Editing a nanobody against a Paenibacillus Sm domain-containing protein

The starting design was a 126-residue nanobody (VHH) that sat with its CDR3 loop along a strand of the target, an Sm domain-containing protein from Paenibacillus. All structures and changes in binding described here were predicted by computer, with nothing measured at the bench.

Target sequence: MLDQQQSTQPTFDQNMFLNTLRKKRTKCTVITVNGVQIKGTIGAFDKYVIVLQDSFGKQHTLYKSALSTIIPEFPVDLHPSSASQ

Starting nanobody sequence: QVQLQESGGGLVMTGGSLRLSCAVSGRISGNYLMAWFRQAPGKEREFVSGMRWSDGTTYSADSVKDRFTISRDKTKNTVYLQMNSLKPEDTAVYYCAAAYALLFSGRGHPAAFQYWGQGTQVTVSS

Backbone model:
Amino acid sequence: MLDQQQSTQPTFDQNMFLNTLRKKRTKCTVITVNGVQIKGTIGAFDKYVIVLQDSFGKQHTLYKSALSTIIPEFPVDLHPSSASQ
Amino acid sequence: QVQLQESGGGLVMTGGSLRLSCAVSGRISGNYLMAWFRQAPGKEREFVSGMRWSDGTTYSADSVKDRFTISRDKTKNTVYLQMNSLKPEDTAVYYCAAAYALLFSGRGHPAAFQYWGQGTQVTVSS
């Protein structure tokens, strides 16, 4: 079962992080629970899956239940307050 | 660079408590994930508990979630693992680890972590 946040608040929402990565096309490394590393950008996601596009143009459909960690290539703002950040 | 140094390990009786400390040298900000792993003899390193530095959100393996609590002191740049109701099965070398990670499922794998301490031994006797 995926670790599902129950919060609908924009701050610290996992969907907000995923959408930020998708919009910015941030290069990421995805680590699975068994240690496999897949590099790419997030093309799409929903409640159950994330679609990662690698540098060769291939799509990887990954169940969130198989993920451990998503690591961006460069630091990304946590939850910028639009007014001050 | 982030450097990590564990302390607080030792010998404790079943049912006892210990608090481990992980002193962090270097800058942690933003989406750093701090975690404790442990490795018992003959076993692979396994995730124990983790915390996102920015907001304090915590995660724990099912085997310890009711007994171990991760916390932090931002002023001292230190992460703690409070271990209560210890069992012989908790005997292991405990490692502090850190990673810059935007999203974490709550199920850590050692491959995701870039920085590691040297470990501190916890031994729980019957």

Numbering is sequential along each chain and follows no antibody scheme. Binder L102, L103 and S105 made backbone hydrogen bonds with target strand residues I70 and S68, and the leucine side chains reached the helix carrying target Q14, L18 and L21. Binder Y100 rested against target P72 and P75, while R107, H109 and A112 met the target around I31, V33, G35 and T69.

Step 1 was F104L in CDR3, where the phenylalanine's backbone had hydrogen-bonded to target Q14. The result was a large predicted gain, and it became the current lead. The pose shifted: L104 nestled against target Q14, L67 and I70 and paired its backbone with target S68. Binder Y100 gained target F17, A101 gained target I71, L102 traded target L21 and P72 for Q14, and L103 left Q14. The smaller, more flexible leucine probably fitted between helix and strand better than the ring, letting the loop reseat.

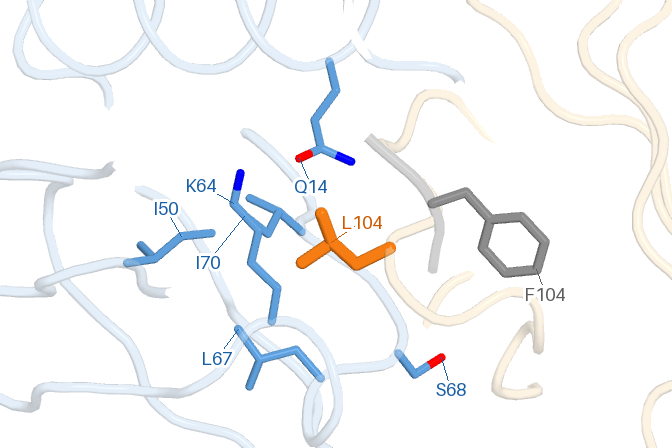
F104L near target Q14, L67, S68 and I70, with the old binder laid onto the new pose, the old side chain gray, the new one orange and target residues blue. Dashes in these pictures mark polar contacts in a single prediction; only those that persist from model to model count as bonds in the text.

Step 2 tried A112Y at a CDR3 alanine that lay against target T69 and I71. It underperformed the current lead in silico by a wide margin and was dropped. No reliable pose emerged, so the new contacts are unknown, but a space that suited a methyl group may have had no room for tyrosine.

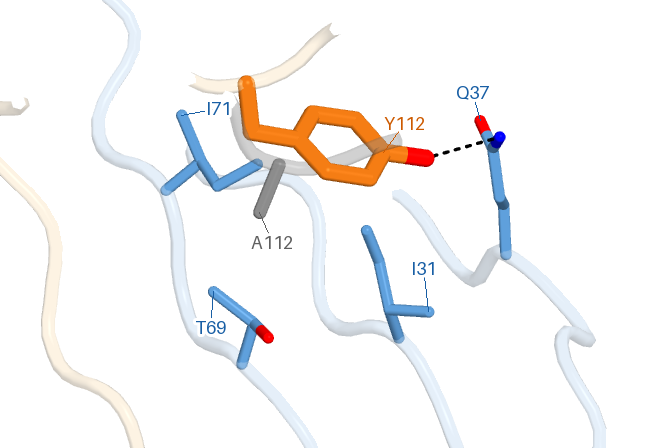
A112Y with target I31, Q37, T69 and I71.

In step 3, R52D reversed the charge of a CDR2 residue that had no consistent contact with the target. This brought a predicted loss, and arginine stayed. The aspartate made no lasting contact either, while binder L102 lost its packing against target I70. An indirect effect on CDR3 is possible, though the contacts do not establish a cause.

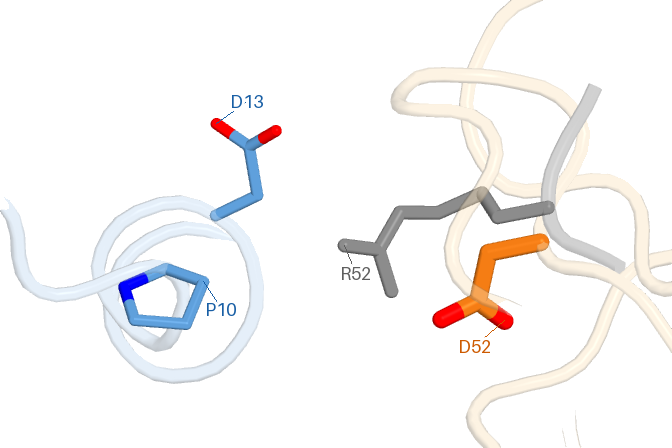
R52D with target P10 and D13.

Step 4, S105W, replaced a CDR3 serine that hydrogen-bonded to the backbone of target L67. The variant underperformed in silico and was set aside. Tryptophan leaned on target K64 and S65 without the serine's hydrogen bonds, and binder A101 lost target I71. The bulky ring probably kept the loop from lying close to the strand.

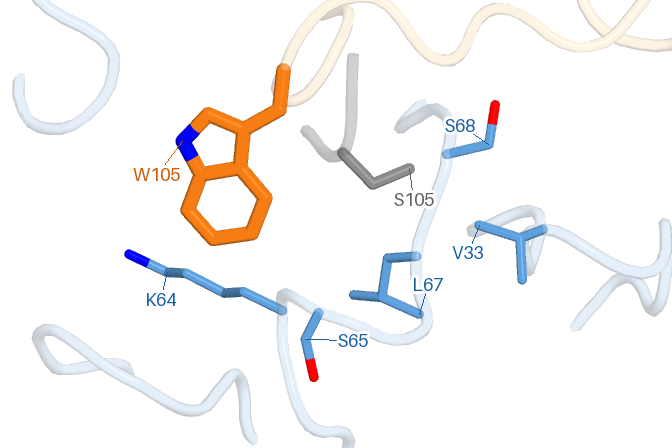
S105W with target K64, S65, L67 and S68.

Step 5 combined Y59N in CDR2 with G108S in CDR3. The tyrosine had no regular target contact, and the glycine only grazed target S68. A predicted loss followed, so neither edit was kept. N59 remained out of contact and S108 still grazed S68, which neither explains the loss nor shows which edit caused it.

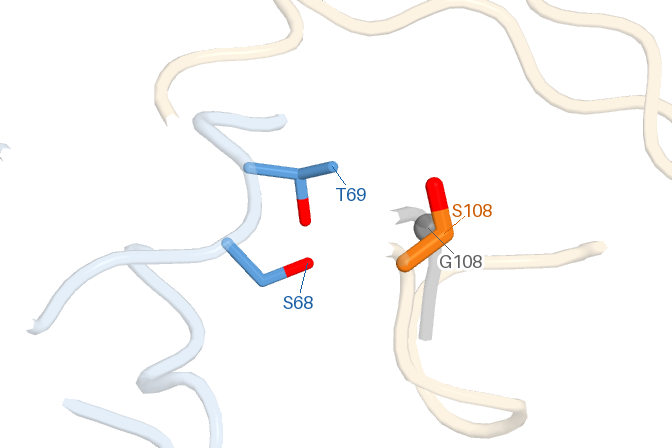
G108S with target S68 and T69.

Step 6 paired N31G in CDR1 with Y100F in CDR3. The asparagine had brushed target L78, while the tyrosine lay against target F17, P72 and P75 and hydrogen-bonded to the backbone of V76. The pair outperformed the current lead in silico, and both edits were carried forward. F100 gave up the hydrogen bond but extended the packing to target V76 and L78, and G31 lightly touched target F17 and L78. This nonpolar patch may prefer a ring without a hydroxyl, although neither edit was tested alone.

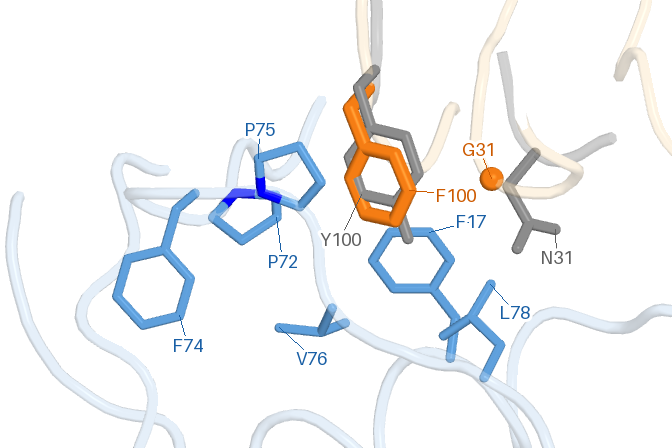
Y100F and N31G with target F17, P72, P75, V76 and L78.

Step 7 made S54G in CDR2, where the serine had just reached target F12. The prediction was essentially unchanged, and the current lead stood. Glycine had no persistent contact, and binder H109 lost a backbone hydrogen bond to target S68. Neither interaction appeared to matter much.

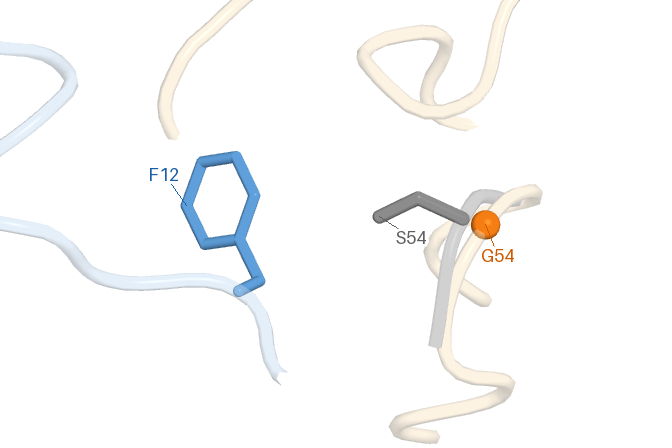
S54G with target F12.

Step 8 introduced R52G and L102F together. By then binder R52 rested on target F12, and L102 sat against target Q14, F17 and L18, its backbone bonded to I70. The predicted loss was large, and both edits were discarded. G52 lost F12, while F102 kept the backbone bond but exchanged target L18 for D13. New contacts from binder S54 to target F12, and from binder L104 to target I50 and T69, did not compensate. Removing the arginine, crowding the helix with a ring, or both could have been responsible.

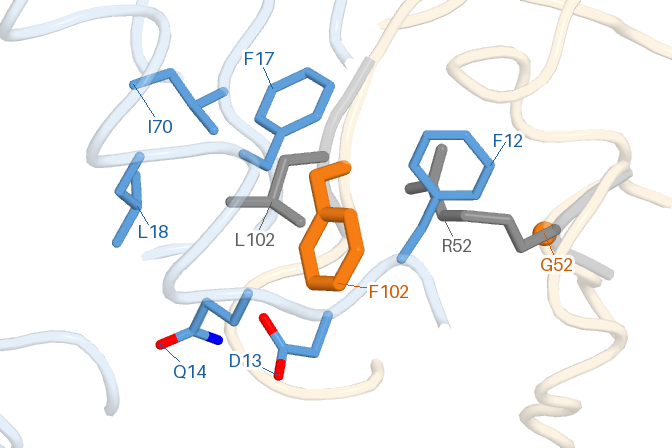
L102F and R52G with target F12, D13, Q14, F17, L18 and I70.

In step 9, R107A shortened a CDR3 residue whose backbone hydrogen-bonded to target S68. It came out about level in silico and was not adopted. Alanine only skimmed S68, suggesting that neither the bond nor the long, charged side chain was essential.

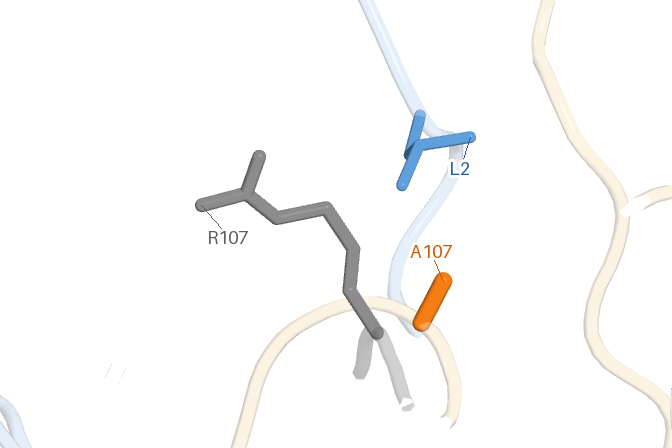
R107A with target L2.

Step 10 joined R52L to S105F. The arginine had lain on target F12, and the serine at this stage made only light contact with target V33, L67 and S68. This design underperformed heavily in silico and went no further. L52 lost F12, while F105 pressed on target S65 and paired its backbone with L67. The effects cannot be separated, but the result agreed with the earlier losses from replacing R52 and from placing an aromatic residue at 105.

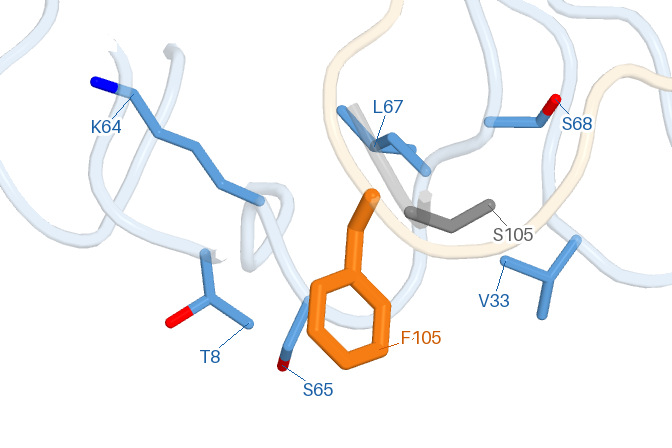
S105F with target V33, K64, S65, L67 and S68.

Step 11 was L102I, at the leucine that linked target helix residues Q14, F17 and L18 to the backbone of I70. It gave a predicted loss, so leucine remained. Isoleucine kept those contacts and added packing against I70, so the contacts alone do not account for the result. Branching next to the backbone may have made for a less comfortable fit.

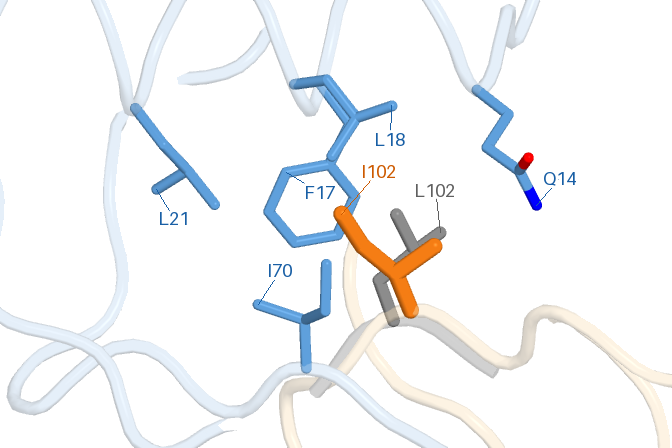
L102I with target Q14, F17, L18, L21 and I70.

Step 12, D55N, removed the charge from a CDR2 aspartate that lay against target F12 and hydrogen-bonded to its backbone. There was no appreciable predicted change, and aspartate was retained. Asparagine kept only a glancing contact with F12, implying that this interaction contributed little.

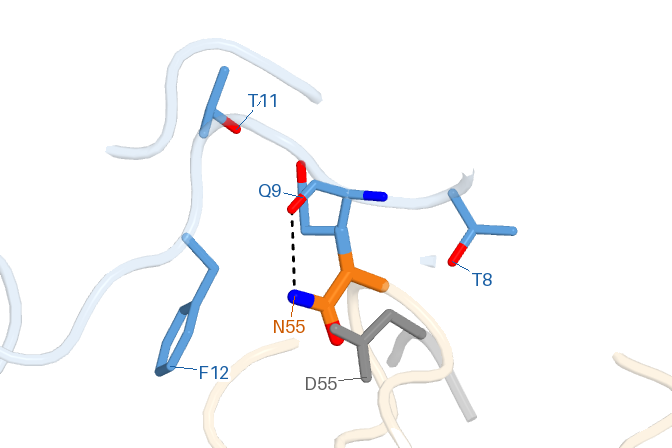
D55N with target T8, Q9, T11 and F12.

Step 13 tried G108P, at the CDR3 glycine that brushed target S68 and T69. The variant outperformed the current lead in silico and replaced it. Proline touched the same residues just as lightly, so new contacts were not the explanation. Its ring restricts the backbone and may have held the loop in a shape suited to the strand.

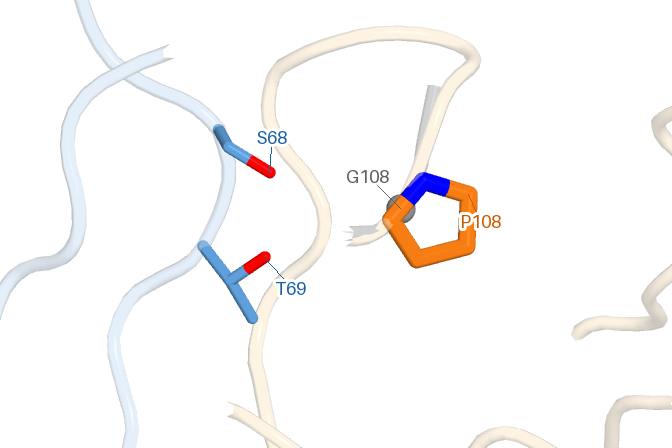
G108P with target S68 and T69.

In step 14, L103I altered a CDR3 leucine that had only marginal contact with target S68 and T69. The edit underperformed in silico and was left out. Isoleucine grazed S68 alone. So small a contact change explains little, but the different branching may have disturbed the loop between L102 and L104.

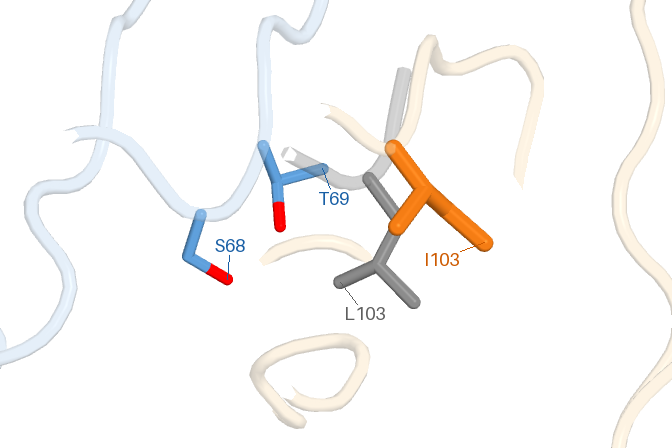
L103I with target S68 and T69.

Step 15 made P108E, replacing the proline that skimmed target S68 and T69. The outcome was a predicted loss, and proline stayed. Glutamate found no stable partner on the target, although binder S105 gained a hydrogen bond to the backbone of target L67. Alongside the glycine and serine variants, this suggested that position 108 mattered mainly for loop shape.

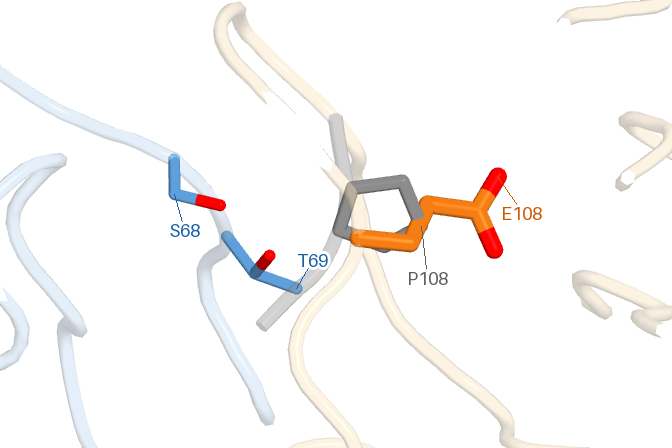
P108E with target S68 and T69.

Step 16 was S54V, at the CDR2 serine on the edge of target F12. It performed about the same in silico and was not taken up. Valine did settle against F12, but with glycine also neutral here, contact from this position seemed to count for little.

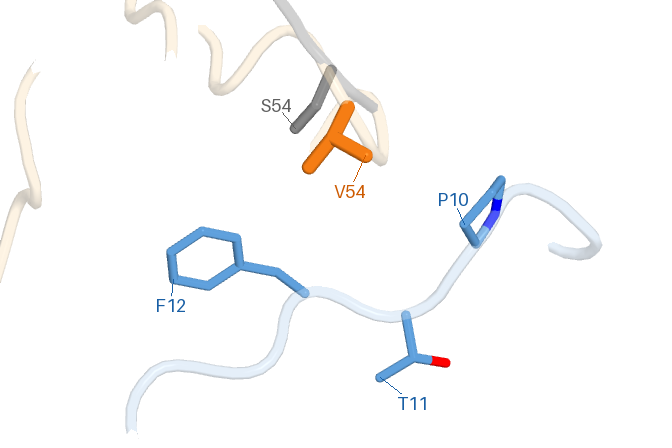
S54V with target P10, T11 and F12.

The best design overall came from step 13 and carried N31G, Y100F, F104L and G108P. It far outperformed the starting design in silico, and its interface was predicted with confidence.

Final nanobody sequence: QVQLQESGGGLVMTGGSLRLSCAVSGRISGGYLMAWFRQAPGKEREFVSGMRWSDGTTYSADSVKDRFTISRDKTKNTVYLQMNSLKPEDTAVYYCAAAFALLLSGRPHPAAFQYWGQGTQVTVSS

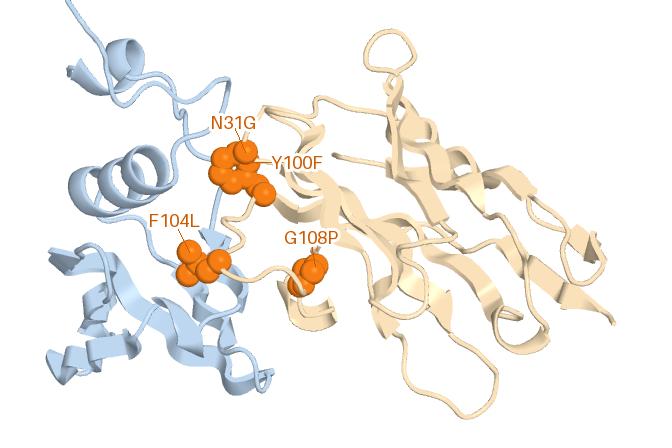
The whole final complex, with the target pale blue, the binder pale orange and the side chains that differ from the start shown as orange spheres.

The predictions favored a CDR3 that paired its backbone with the target strand at S68 and I70, through binder L102, L104 and S105, and covered the neighboring nonpolar surface with closely fitting side chains. Leucine was preferred at 104, against target Q14, L67 and I70, and at 102, against target F12, Q14, F17, L18 and I70. Phenylalanine at 100, introduced together with glycine at 31, covered the patch formed by target F17, P72, P75, V76 and L78. Small residues suited the positions close to the strand, with serine at 105 and alanine at 112, and proline did best at 108. In CDR2, arginine at 52 lay on target F12, and every design that replaced it fared worse.

Binder positions 54, 55 and 107 tolerated the substitutions tried. The predictions argued against aromatic bulk at 104, 105 and 112, and possibly at 102, and against isoleucine in place of leucine at 102 or 103.